Design review of a minibinder against SecB

The starting design was an 82-residue minibinder that sat with its fourth strand paired to a target strand and its first helix against the target's helices. The target was preprotein translocase subunit SecB from Streptomycetaceae. All structures and binding outcomes here were predicted by computer, and none was measured.

Target sequence: MAEASARKQLRRFGGVDELVDAAELLDVTFLEVSGRRLFDRPEERREEDDRTSLLAWLREADDGTGLEVRCRLELGNTQANFVVDAVAAFTVGEPFELEPTLQQEFIELIGVTILYPYLRESVHSTAVKLGVDTPMLSLRNPWAAARQVQHQRS

Starting design: SVLDALDFFLELYGSDTLREEVEKFKDELEELEPDEEVEEEFADESGKLFRIRMERGYLYLEFEDKETGERFALEIPLRRRR

Binder G69, R71, A73 and E75 made backbone hydrogen bonds along target T52, L54, A56 and L58. Between them, binder F72 lay against target L54, while binder L74 and I76 met the target helix spanning P100 to E108. From the binder's helix, F8 touched target Q104 and E11 formed a salt bridge with target R153.

1. Y13H with P77R ranked higher than the start and became the current lead. On the binder's helix, histidine hydrogen-bonded to target E108, which tyrosine had only grazed. On the strand, arginine traded proline's packing against target L58 and Q103 for a backbone hydrogen bond to Q103, while binder E75 lost its pairing with L58. Either edit could account for the gain.

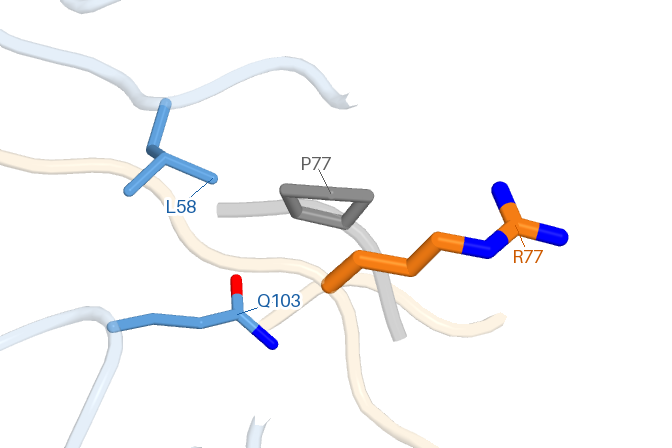
P77R beside target L58 and Q103, with the old side chain gray, the new one orange and target residues blue. Here and below, any dashes link polar atoms that lie close in one sampled model; some don't hold up in repeat predictions, and the text doesn't count them.

2. F8R and F63Q ranked lower than the current lead. Binder R8 formed salt bridges with target E105 and E108 but gave up the ring's contact with V149, and binder H13 and F72 lost their contacts with E108. Binder position 63, on the third strand, had no lasting contact either way. The new charge pairs may not have repaid those losses.

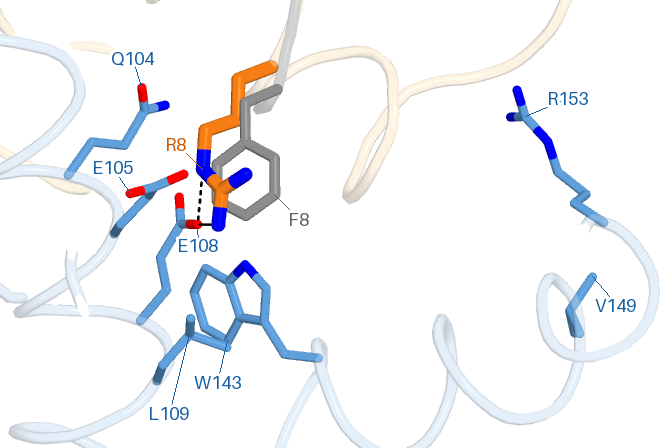
F8R among target Q104, E105, E108 and V149.

3. With L74Y and I76L, the design ranked far lower and could not be placed reliably. In the binder's strand, L74 had rested against target E108, and I76 against target P100 and Q103. A bulky phenol or altered branching may have spoiled that fit.

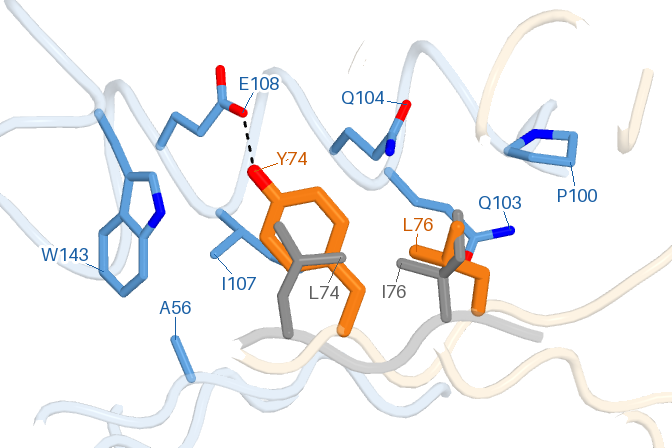
L74Y and I76L near target P100, Q103, Q104 and E108.

4. A5L, F8R, F72V and L74I together ranked higher, and all were carried forward. Binder L5 added packing against target P100, T101 and Q104, while R8 made a salt bridge to target E108 and a hydrogen bond to Q150. Valine and isoleucine generally suit strands: binder position 72 shifted from target L54 and E108 to P142 and W143, and position 74 from E108 to Q104 and I107. Binder H13 also switched from target E108 to W143. Given round 2, the value of F8R may depend on its companions.

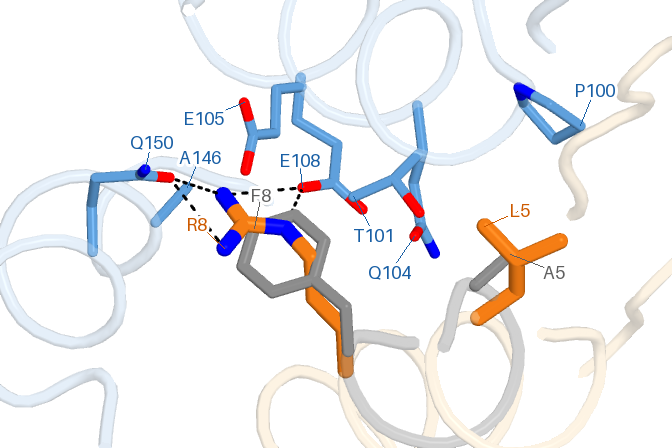
F8R and A5L with target P100, T101, Q104, E108 and Q150.

5. F9E plus V72P ranked far lower, leaving no dependable model of the complex. Binder F9 had only brushed target Q104, whereas V72 had leaned on target P142 and W143. Proline could have distorted the pairing strand, though its effect was not isolated.

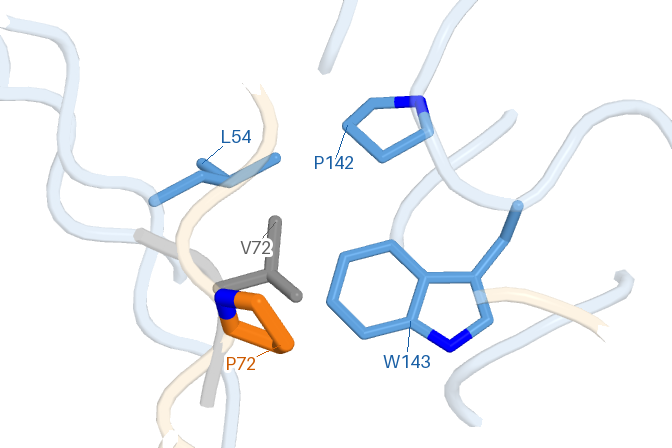
V72P overlaid on the earlier design's pose, near target L54, P142 and W143.

6. The combination of L5N, E70D, R71F and R77L ranked far lower, and its placement was uncertain. It removed the leucine lying against target P100, T101 and Q104, and the arginines engaging target S53 and, through a salt bridge, E60. Any of these losses could have mattered; binder E70 had scarcely reached target T52.

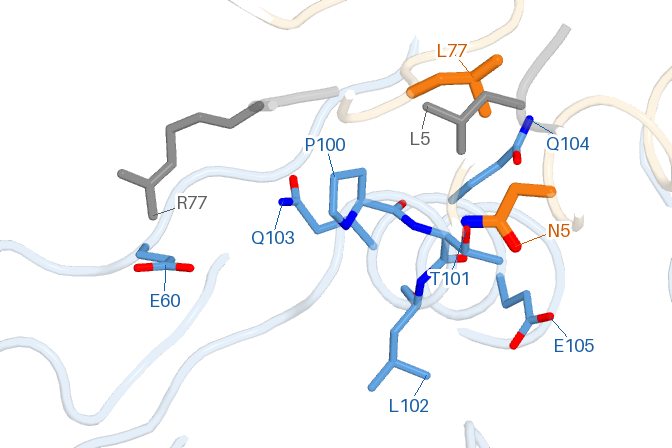
L5N and R77L on the earlier design's pose, with target E60, P100, Q103 and Q104.

7. H13Y, G69Y, A73L and L78F ranked far lower, with no trustworthy binding position. Binder H13 had hydrogen-bonded to target W143, G69 and A73 had paired with the target strand, and loop residue L78 had touched target P100. Every replacement was larger, so crowding was a plausible cause.

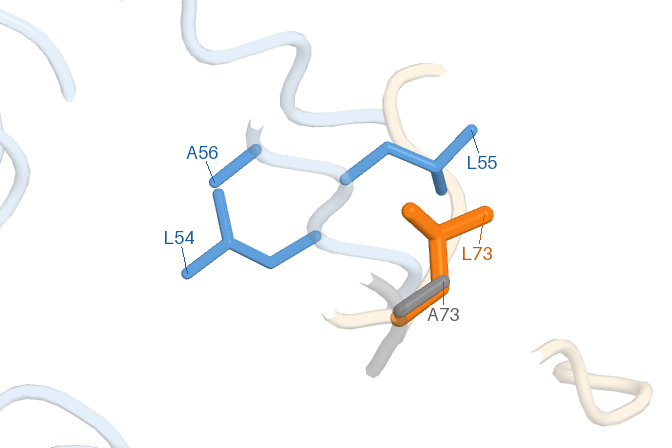
A73L superimposed on the earlier design's pose, beside target L54, L55 and A56.

8. L12V with T68D ranked higher and became the current lead. On the binder's helix, the shorter valine kept contact with target A145, A146 and V149 but left E108. Binder I74 now reached that glutamate, and R8 added packing against target E105 and R153, suggesting a closer fit. Binder loop position 68 only skimmed target D50 before and after, but neither edit was tested alone.

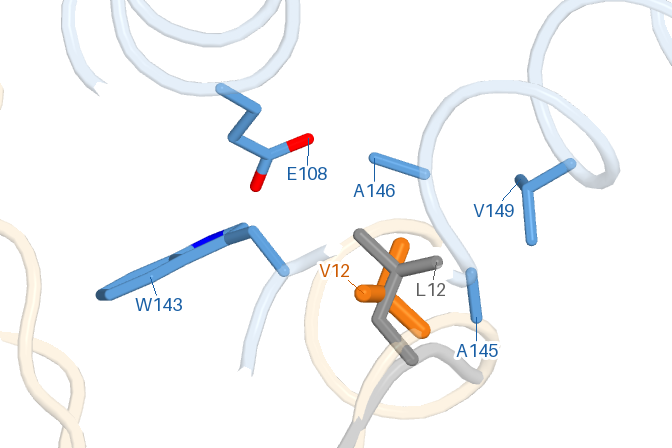
L12V among target E108, A145, A146 and V149.

9. After G69W and R71D, the design ranked far lower and lacked a reliable pose. Both binder positions had paired with target T52, and R71 had also bonded to target S53 and L54. Added bulk or reversed charge may have unsettled this end of the strand.

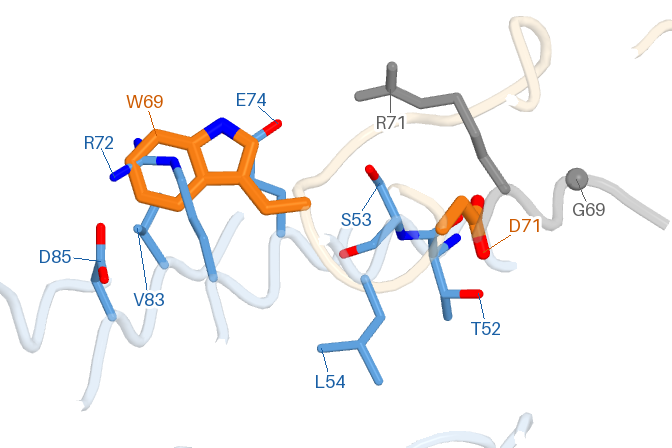
G69W and R71D on the earlier design's pose, along target T52, S53 and L54.

10. E11D, H13D, V72A and A73S ranked far lower, with the interface left uncertain. In the binder, E11 had paired with target R153, H13 and V72 had met target W143, and A73 had bonded to the target strand. Shorter side chains probably reached these partners less well, and serine added polarity to the strand.

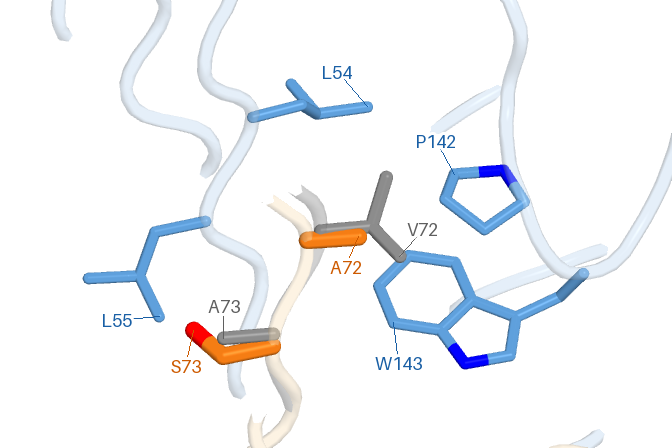
A73S and V72A near target L54, L55, P142 and W143.

11. E67L and R81Y ranked far lower, and no convincing complex emerged. Neither binder loop residue had held a steady contact with the target, so the contacts did not explain this result.

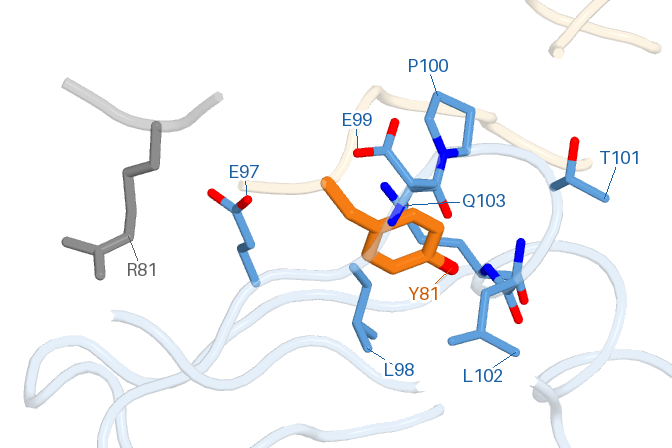
R81Y laid over the earlier design's pose, beside target E97 through Q103.

12. Pairing R71N with R77Y gave a design that ranked far lower and had no assured placement. Neutral tyrosine could not keep the salt bridge to target E60, and asparagine might not have reproduced arginine's contacts with target S53. As in round 6, both arginines went at once, leaving their separate importance unknown.

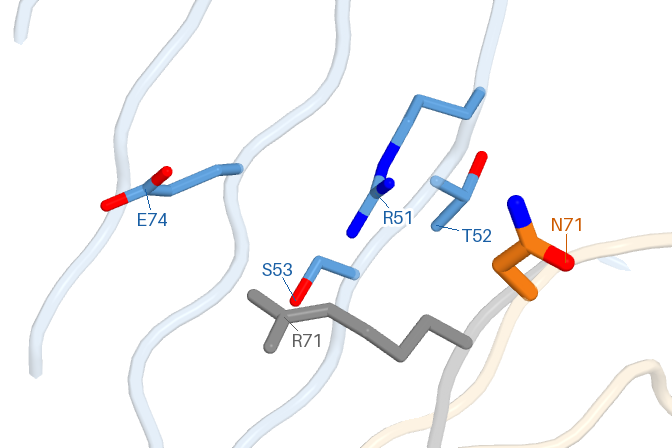
R71N with target R51, T52, S53 and E74.

13. R56N and E75R ranked about level with the current lead and were not kept. Binder loop position 56 still had no steady contact. Position 75 retained its backbone bond to target A56 and its packing against W57, which may explain why reversing its charge was tolerated. Contacts lapsed between binder Y60 and target L55, and between binder I74 and target E108.

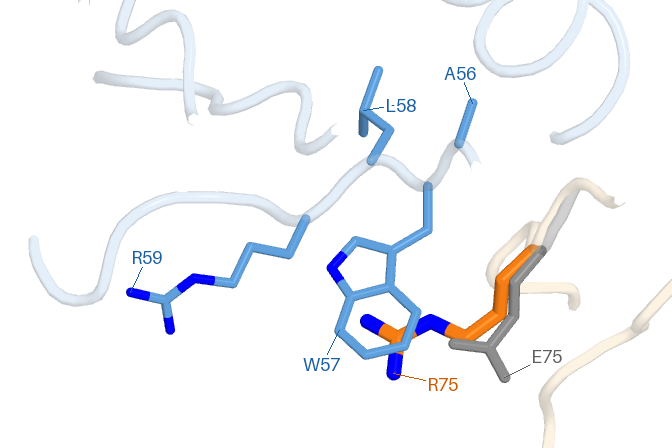
E75R alongside target A56, W57, L58 and R59.

14. The variant with E11D, V12A, E67P and R77E ranked far lower and could not be positioned with confidence. It shortened the helix side chains facing target A145, A146, V149 and R153, and put a negative charge where arginine had paired with target E60. Lost packing and repulsion were both plausible; binder E67 had made no lasting contact.

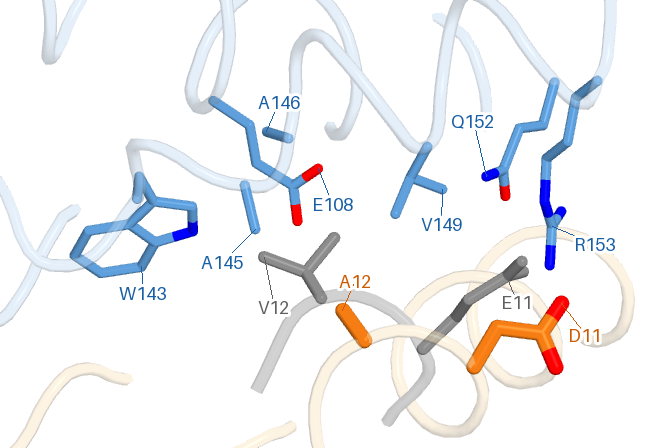
V12A and E11D on the earlier design's pose, facing target A145, A146, V149 and R153.

15. F9L and D68H ranked far lower. Binder L9 met target W143, where phenylalanine had grazed Q104 and E108, and position 68 still hardly touched target D50. Salt bridges to target E105 and E60 appeared, and pairing with L58 returned. However, binder L5 lost its packing against target P100 and backbone bond to Q104, and binder R8 also left Q104. Those losses may have outweighed the gains.

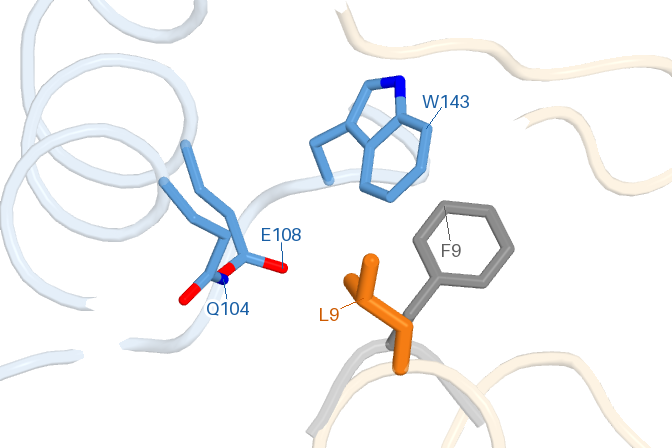
F9L near target Q104, E108 and W143.

16. L61R, G69P, I74R and R80Q ranked far lower, without a credible pose. I74R put a charge where isoleucine had fitted against target Q104, I107 and E108, and G69P constrained a backbone paired with target T52. Either could have been disruptive. Binder L61 had only brushed target Q104, and binder R80 had no steady partner.

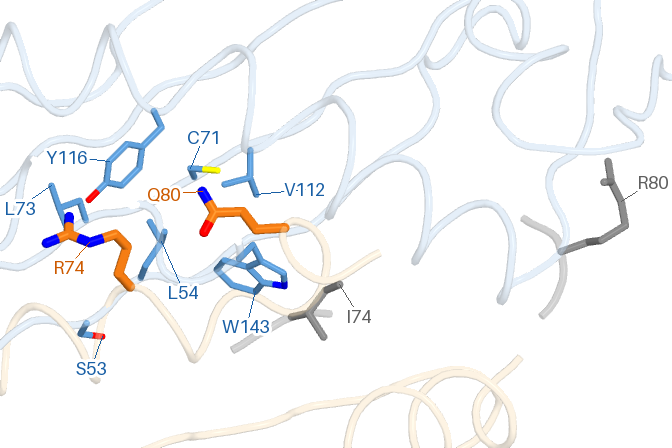
I74R and R80Q overlaid on the earlier design's pose, with target S53, L54, V112, Y116 and W143.

The best design came from round 8 and ranked far higher than the start, with a confidently predicted interface. It carried A5L, F8R, L12V, Y13H, T68D, F72V, L74I and P77R.

Final design: SVLDLLDRFLEVHGSDTLREEVEKFKDELEELEPDEEVEEEFADESGKLFRIRMERGYLYLEFEDKEDGERVAIEIRLRRRR

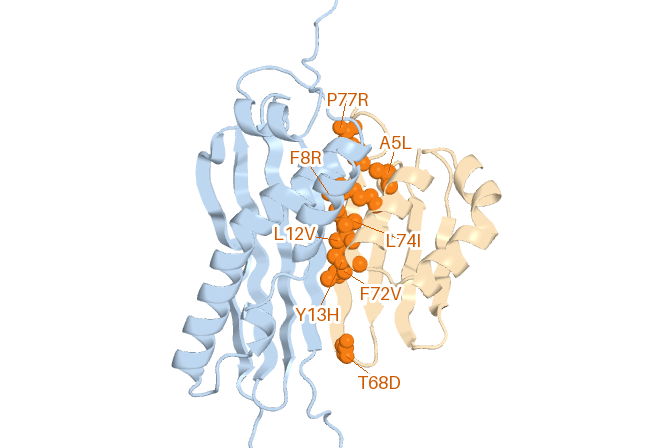
The final complex, with the target pale blue, the binder pale orange and side chains changed from the start as orange spheres.

The predictions favored a binder strand whose positions 69, 71, 73 and 75 paired with target T52, L54 and A56, keeping 69 and 73 small and arginine at 71. They favored branched hydrophobic side chains in between: valine at 72 for target P142 and W143, and isoleucines at 74 and 76 for the target's P100 to E108 helix. Arginine at 77 complemented target E60.

On the binder's helix, the favored set was leucine at 5 against target P100 and Q104, arginine at 8 for target E108, glutamate at 11 for target R153, valine at 12 against target A145, A146 and V149, and histidine at 13 for target W143. Because edits always came in groups, these individual preferences remained inferences. The predictions disfavored combinations that put proline at binder 69 or 72, added bulk at 69, 73 or 74, shortened E11, or removed arginine from 71 or 77.